User: The target is the bacterial PTS sugar transporter subunit IIA.

Target sequence: MNSFSKDTFLTTEEVARLLGLPEVTVQRWEHQGKIPYKIINGQVSFKKSEIIRWAKAHDLTIREKHGKSKDLISEHLLTDAIVAGGIYHNIDGDDVYTVFHNALNNLGFIDKKDHDRVFDELLNREELASTGIGNGIAIPHTRNRLDLNLSYAHVAIIFLNKPLPFNAIDGKPVTVLFMIFTTSVKEHLKMLSRISFVLQKSQLKEMLTGDIEDQNLITQIKQIESDAR

Starting binder: MISFIIKILNFDPNANDARSEAKMKKIESADPEDFAELVLELADELEDEADGADDDDQEDLEIMVLAVIRFAFWRRSSSS

Folding the sequences together gives this model.
């Protein structure tokens, strides 16, 4: 495979697919000058070999296997899922119903045909028992596993514009959601345990309540998750 | 406190065996600093059970893991 990537140039969308990220995330890094690119015929283009080297230098996962690794549990399961799911800011709503609706409208990895099913299953799960784990954090997920045609787990980190009553265990309102989409029961149980491990670290608690750059948050989560093994 | 959390989260220890009771006792007796690792151990132990589980059993396993997670966070906030 050593000759696979010579002189290959990618579009923004193809880079997003290669990295397992939302296209808007790659666009933001492009505008911030944080990802290497070239202008060819007035269009932003990315040299694949440079993206792979850049991604490895920033501890990002490359999806070179065409994304069909359902049987693998990554050393960085949570981090890889967050990279795939994305980080979203300023999500509005005064109740869970509205917040879940607005959050889902932002998730590009959920096909529109599945939005109503996902929305209903998130609400059904939340009505059984709150996923609010305290400290302003909830971990919403569907009650019944849905076939969303995902090749790997996705976790969306969703920062709310204002605190949301969520019946969390500590009685405090929620400001951050970790919305979880997994591909198997085994992956789901492991994801819950990884989230719990990472979120119990005090340094992350403070980062989630302040203004933090998305990449710094991802890097810190990866560092902590590496300690979980 | 574990049995209170189990009852509120609709987890039935009588529907499980002595292993489930042992897991909950281990968590009840642990220091808050150990909860993160104990949740990882719980998830590893339950992965083998999930391989043969039907849909209802899988939901019960998720509910148990989430209950332990919520209890761990509750214990940690109460000890501060």
């Amino acid at each position: 495979m050593n000759s696979f990537s010579k002189d290959t140039f990618l579009t923004t969308e193809e880079v997003a697919r290669l990295l397992g990220l939302p296209e808007v995330t790659v666009q933001r890094w492009e505008h911030q000058g944080k990802i290497p690119y070239k202008i060819i015929n007035g269009q932003v283009s990315f040299k694949k070999s440079e993206i792979i080297r850049w991604a490895k230098a920033h501890d990002l996962t490359i999806r070179e296997k065409h994304g069909k690794s359902k049987d693998l549990i990554s050393e960085h399961l949570l981090t890889d899922a967050i990279v795939a799911g994305g980080i979203y800011h300023n999500i509005d709503g005064d109740d869970v119903y509205t917040v879940f609706h607005n959050a889902l409208n932002n998730l590009g990895f959920i096909d529109k045909k599945d939005h109503d099913r996902v929305f209903d299953e998130l609400l059904n799960r939340e009505e059984l028992a709150s996923t609010g784990i305290g400290n302003g954090i909830a971990i919403p997920h569907t009650r019944n596993r849905l076939d969303l045609n995902l090749s790997y787990a996705h976790v969306a980190i969703i920062f709310l514009n204002k605190p949301l009553p969520f019946n969390a265990i500590d009685g405090k309102p929620v400001t951050v959601l970790f919305m979880i989409f997994t591909t198997s029961v085994k992956e789901h149980l492991k994801m819950l345990s990884r989230i719990s491990f990472v979120l119990q670290k005090s340094q992350l608690k403070e980062m989630l309540t302040g203004d933090i750059e998305d990449q710094n948050l991802i890097t810190q989560i990866k560092q902590i998750e590496s300690d979980a093994r | 406190m574990i049995s209170f959390i189990i009852k509120i989260l609709n987890f039935d220890p009588n529907a499980n065996d002595a292993r489930s009771e042992a897991k909950m006792k281990k968590i009840e007796s642990a220091d808050p600093e150990d909860f993160a690792e104990l949740v990882l151990e719980l998830a590893d132990e339950l992965e083998d059970e999930a391989d043969g589980a039907d849909d209802d059993d899988q939901e019960d396993l998720e509910i148990m893991v989430l209950a332990v997670i919520r209890f761990a966070f509750w214990r940690r906030s109460s000890s501060s």

Expert: All structures and outcomes here are computed, with no affinity measurements behind them.

User: Does the mutant with lysine in place of the binder's Glu47 bind less well than the starting design?

Expert: Yes, it is predicted to bind less well. Glu47, on helix 3, rests against the target's Lys186, whereas the mutant finds no reliable placement. Repulsion between positive charges is a likely cause.

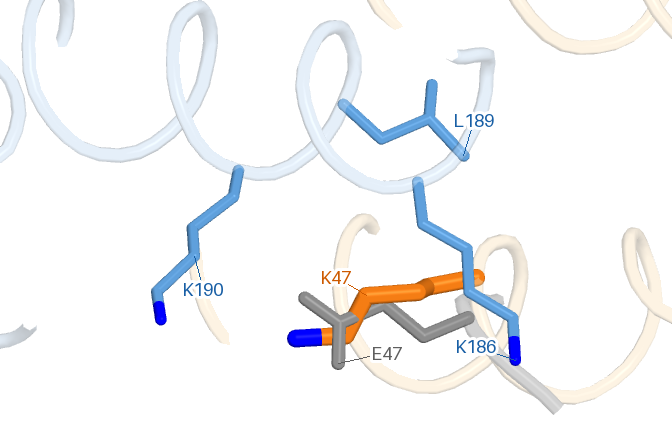
Lysine (orange) in place of Glu47 (gray), with the target's Lys186, Leu189 and Lys190 (blue). Only one of the repeated predictions is pictured each time, with dashes for its possible hydrogen bonds; the text goes by what most predictions agree on, which may be fewer bonds.

User: If the binder carried leucine in place of Ala43, would binding get stronger?

Expert: No, it is expected to weaken. This helix 3 alanine only grazes the target's Leu189 and Ser193. Leucine leaves the binding geometry uncertain, perhaps for lack of room.

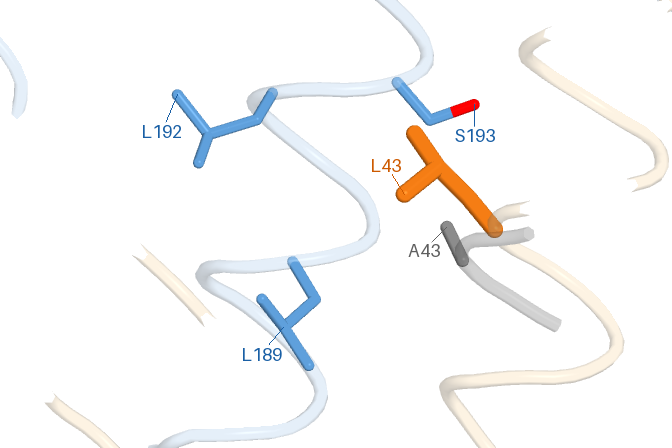
Leucine in place of Ala43, with target Leu189, Leu192 and Ser193.

User: Is the mutant with isoleucine in place of Glu62 worse at binding?

Expert: No, it is predicted to be far better. Glu62, on helix 4, lies against the target's His188. Isoleucine keeps that contact and adds the target's Val185 and Leu189, a greasy patch that probably suits it better than a charge. This mutant becomes the template, the design that further changes build on.

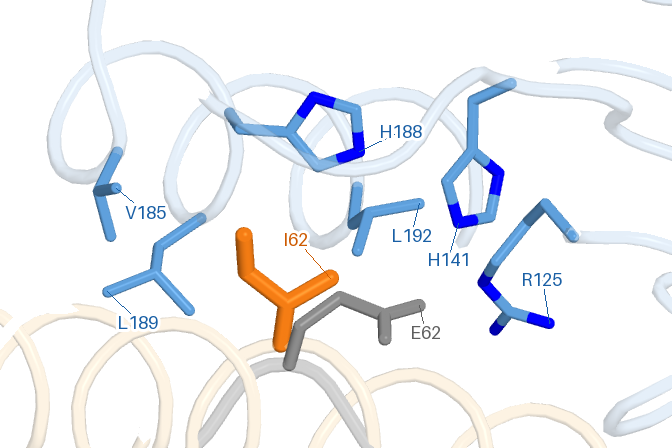
Isoleucine in place of Glu62, with target Val185, His188 and Leu189.

User: Does glutamine in place of Ile69 disrupt association?

Expert: Yes, severely, in the prediction. Ile69, on helix 4, nestles against the target's Leu192 and Ser196, while the mutant has no dependable fit. Burying a polar amide there is probably costly.

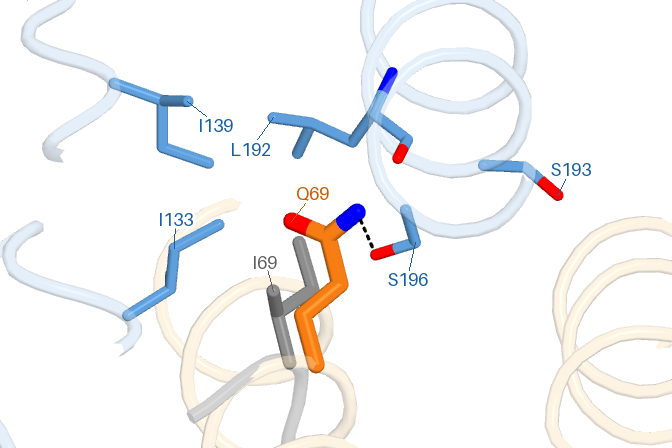
Glutamine in place of Ile69, with target Leu192 and Ser196.

User: What is the impact of arginine in place of Glu47?

Expert: Predicted binding strength falls sharply. In the template, Glu47 touches the target's Lys186 and forms a salt bridge with its Lys190. Arginine yields no convincing complex, again suggesting that these lysines repel a positive charge.

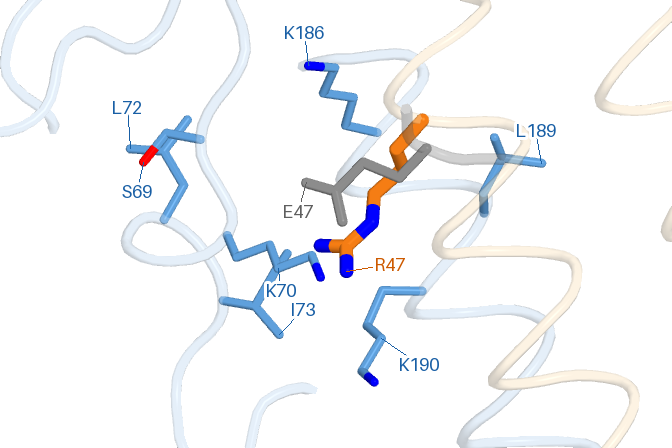
Arginine in place of Glu47, with target Lys186, Leu189 and Lys190.

User: Would glycine in place of Glu47 make a weaker binder?

Expert: Yes, a much weaker one, as modelled. Glycine merely brushes the target's Lys186 and Leu189, and the bridge to Lys190 disappears. The binder's Asp48 takes over from Asp51 in pairing with target Lys186, apparently without compensating. Glycine may also loosen the helix.

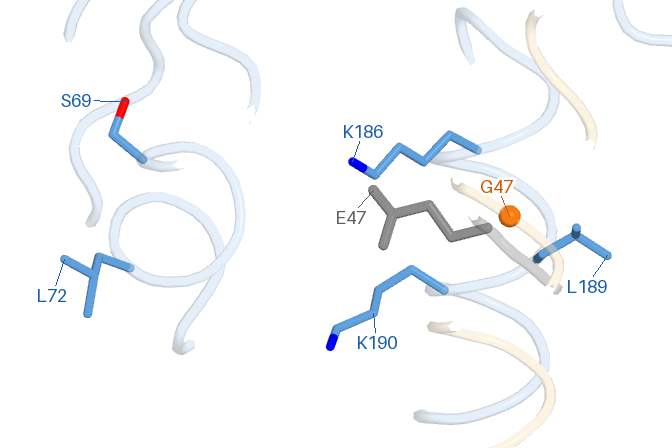
Glycine in place of Glu47, with target Lys186, Leu189 and Lys190.

User: Does the mutant with lysine in place of Arg70 bind less well than the template?

Expert: No, it is predicted to bind about as well. Both helix 4 residues hydrogen-bond to the backbone of the target's Ser130, and lysine also leans on the target's Ile133 and Ile169. Either long, basic side chain seems adequate. The template keeps arginine.

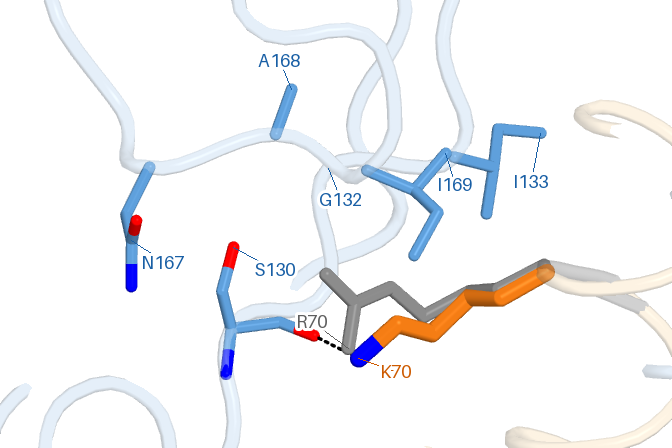
Lysine in place of Arg70, with target Ser130, Ile133 and Ile169.

User: With alanine in place of Glu37, would binding get stronger?

Expert: No, it is expected to weaken. Glu37, on helix 3, lies against the target's Phe197, which alanine scarcely reaches. The binder's Glu47 also loses its salt bridge, and its Arg76 lets go of target Gln200, so the cost may be spread across the interface.

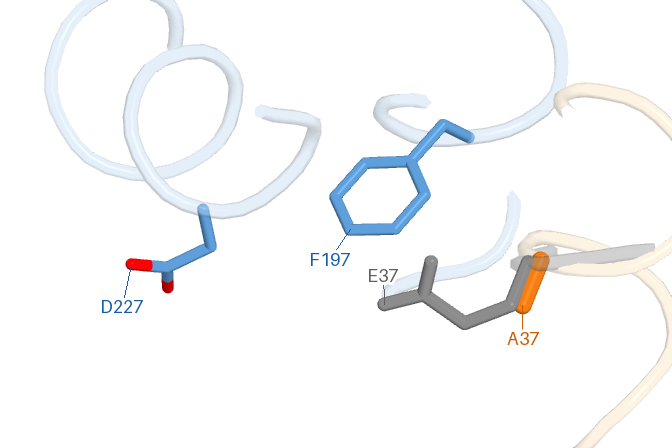
Alanine in place of Glu37, with target Phe197 and Asp227.

User: Is the mutant with aspartate in place of Glu59 worse at binding?

Expert: No, it is predicted to be about equivalent. Glu59, on helix 4, touches the target's Arg143, while aspartate forms salt bridges with its Arg125, Arg143 and Arg145. These bring no clear gain, possibly because exposed charges are already well served by water. The template stands.

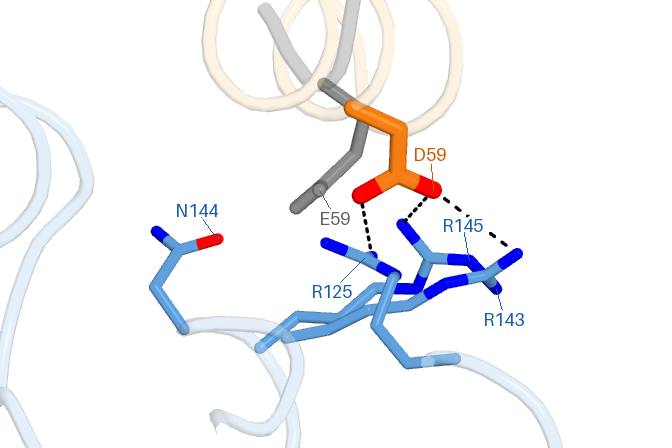
Aspartate in place of Glu59, with target Arg125, Arg143 and Arg145.

User: Do serine in place of Asp55, leucine in place of Phe73 and glutamate in place of Trp74 together disrupt association?

Expert: Yes, the predicted disruption is severe, and no trustworthy arrangement emerges. On the template's helix 4, Asp55 has no lasting target contact, but Phe73 meets the target's Ile133, Leu199 and Gln200, and Trp74 covers its Ile169. Losing the aromatic rings is a plausible cause, though no single change can be blamed.

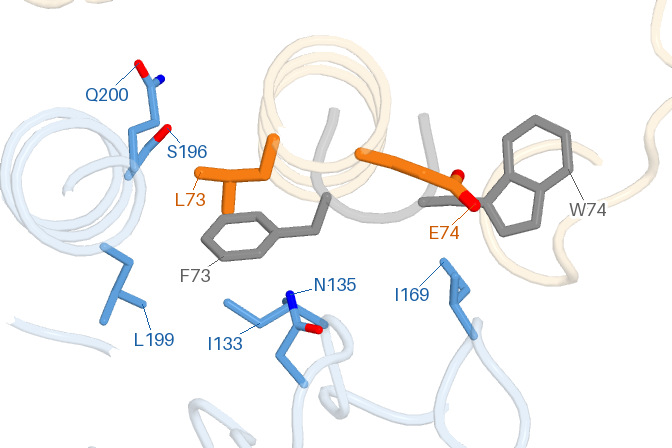
Leucine in place of Phe73 and glutamate in place of Trp74, with target Ile133, Ile169, Leu199 and Gln200.

User: How does leucine in place of Gln58 affect binding strength?

Expert: It drops steeply in the prediction, and the binder's placement becomes uncertain. Gln58, on helix 4, touches the target's Val185. Leucine would seem a natural partner for valine, so the contacts do not explain this result.

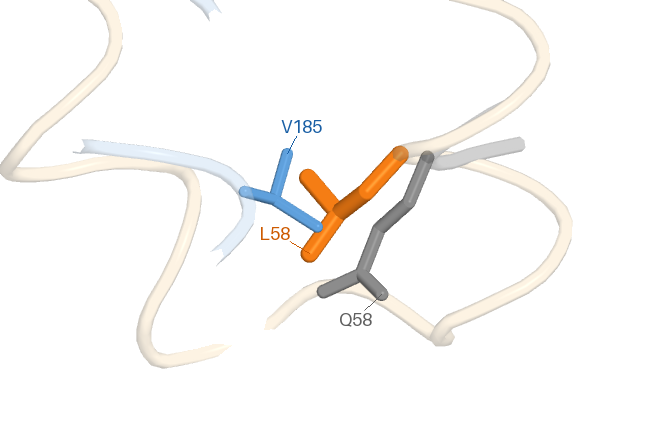
Leucine in place of Gln58, with target Val185.

User: Might phenylalanine in place of Leu66 make a weaker binder?

Expert: Not weaker; it is predicted to be stronger. Leu66, on helix 4, sits against the target's Thr131, Ile139 and His141. Phenylalanine keeps these and reaches target Ile133, probably filling the hollow more fully. The binder shifts, and its Glu47 gains a salt bridge with target Lys186. This mutant becomes the template.

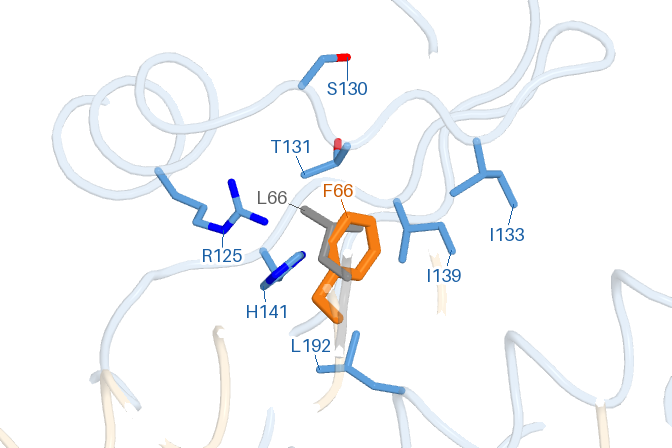
Phenylalanine in place of Leu66, with target Thr131, Ile133, Ile139 and His141.

User: Does the mutant with isoleucine in place of both Glu59 and Val65, and glutamate in place of Ser77, bind less well?

Expert: No, it is predicted to bind far better, and becomes the template. On helix 4, Ile59 still touches the target's Arg143 but gives up glutamate's salt bridge to it and hydrogen bond to Asn144. Ile65 keeps target Leu189 but loses Leu192. Glu77 pairs with target Lys205, where serine had no lasting partner.

The binder also shifts, bringing its Phe11 onto target Ser130 and Ile169, and its Asp12 onto target Ala129. The credit cannot be divided among the changes.

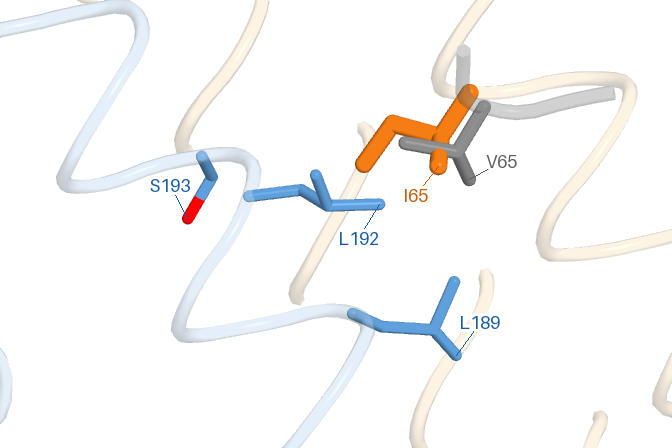
Isoleucine in place of Val65, with target Leu189, Leu192 and Ser193.

User: If the binder carried glutamine in place of Glu47, would binding get stronger?

Expert: No, it is expected to weaken. Glutamine still touches the target's Lys186 and Leu189, and hydrogen-bonds to the Lys186 backbone, but lacks the salt bridge to Lys190. The binder shifts, and its Phe11 leaves target Ala129 and Ser130. Together with the lysine, arginine and glycine mutants, this suggests that the negative charge matters.

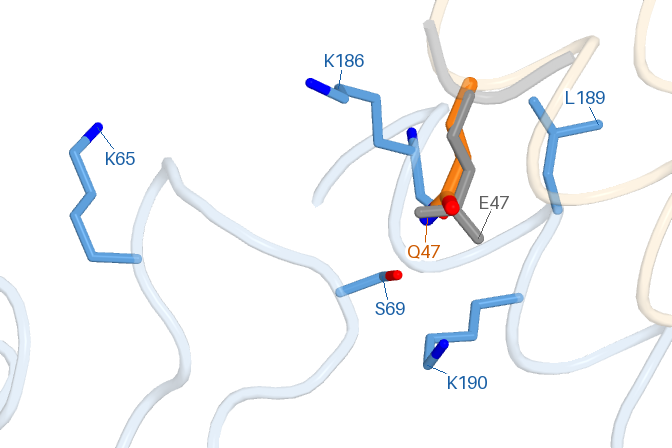
Glutamine in place of Glu47, with target Lys186, Leu189 and Lys190.

User: Is the mutant with serine in place of Ala43 worse at binding?

Expert: Yes, it is predicted to be worse. Where alanine makes only glancing contact, serine hydrogen-bonds to the target's Ser193 and Leu189 backbone. However, the binder's Phe11 and Asp12 lose contact with target Ser130 and Ala129, respectively. Since leucine also fared worse, this spot seems to prefer something both small and nonpolar.

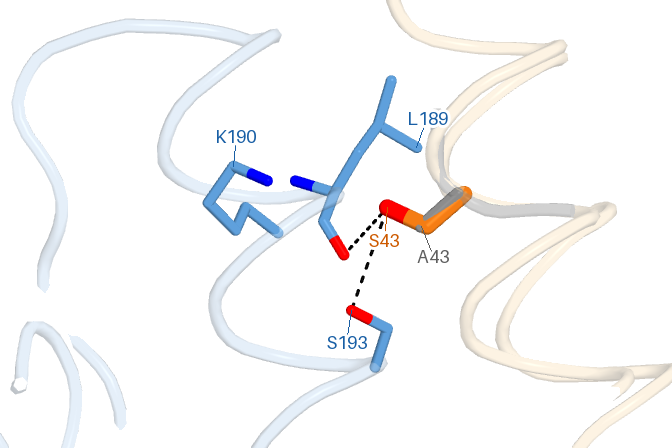
Serine in place of Ala43, with target Leu189, Lys190 and Ser193.

User: Do leucine in place of Phe35, glutamate in place of Asp56 and leucine in place of Ile65 together disrupt association?

Expert: Yes, predicted association weakens. Either residue at position 35, on helix 3, only skims the target's Gln200, and neither acid at 56 holds a target contact. Leu65 adds target Leu192 alongside Leu189, while the binder's Phe73 loses target Gly134. These small differences do not explain the decline or single out a change.

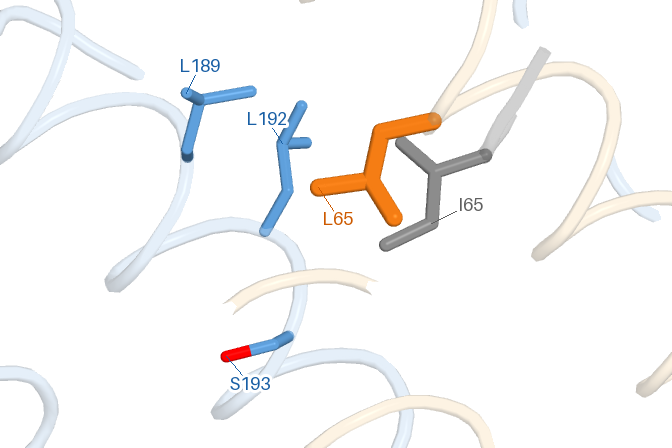
Leucine in place of Ile65, with target Leu189, Leu192 and Ser193.

User: Which design is best overall?

Expert: The template carrying Ile59, Ile62, Ile65, Phe66 and Glu77, which is predicted to bind far better than the starting design.

Its sequence: MISFIIKILNFDPNANDARSEAKMKKIESADPEDFAELVLELADELEDEADGADDDDQIDLIIMIFAVIRFAFWRRESSS

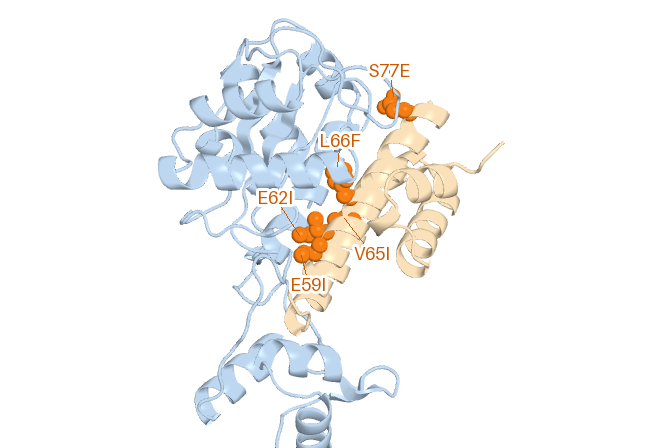
The final complex, with the target pale blue, the binder pale orange and the side chains that differ from the start as orange spheres.

User: What does this target want from a binder?

Expert: The predictions favor a nonpolar face on helix 4. The binder's Ile62 and Ile69 lie along the target helix bearing Val185, His188, Leu192 and Ser196, while its Phe66 fills the hollow by target Ile133 and Ile139. Phe73 and Trp74 appear worth keeping, though they were only changed together.

Around that core, the predictions favor an acid at binder position 47 facing target Lys190, alanine at 43, glutamate at 37, glutamine at 58, and arginine or lysine at 70. Ile59, Ile65 and Glu77 are supported only as a set.

They argue against a neutral or positive residue at 47, bulk or polarity at 43, and polar side chains at 62 or 69. Extra salt bridges or hydrogen bonds do not by themselves ensure better predicted binding.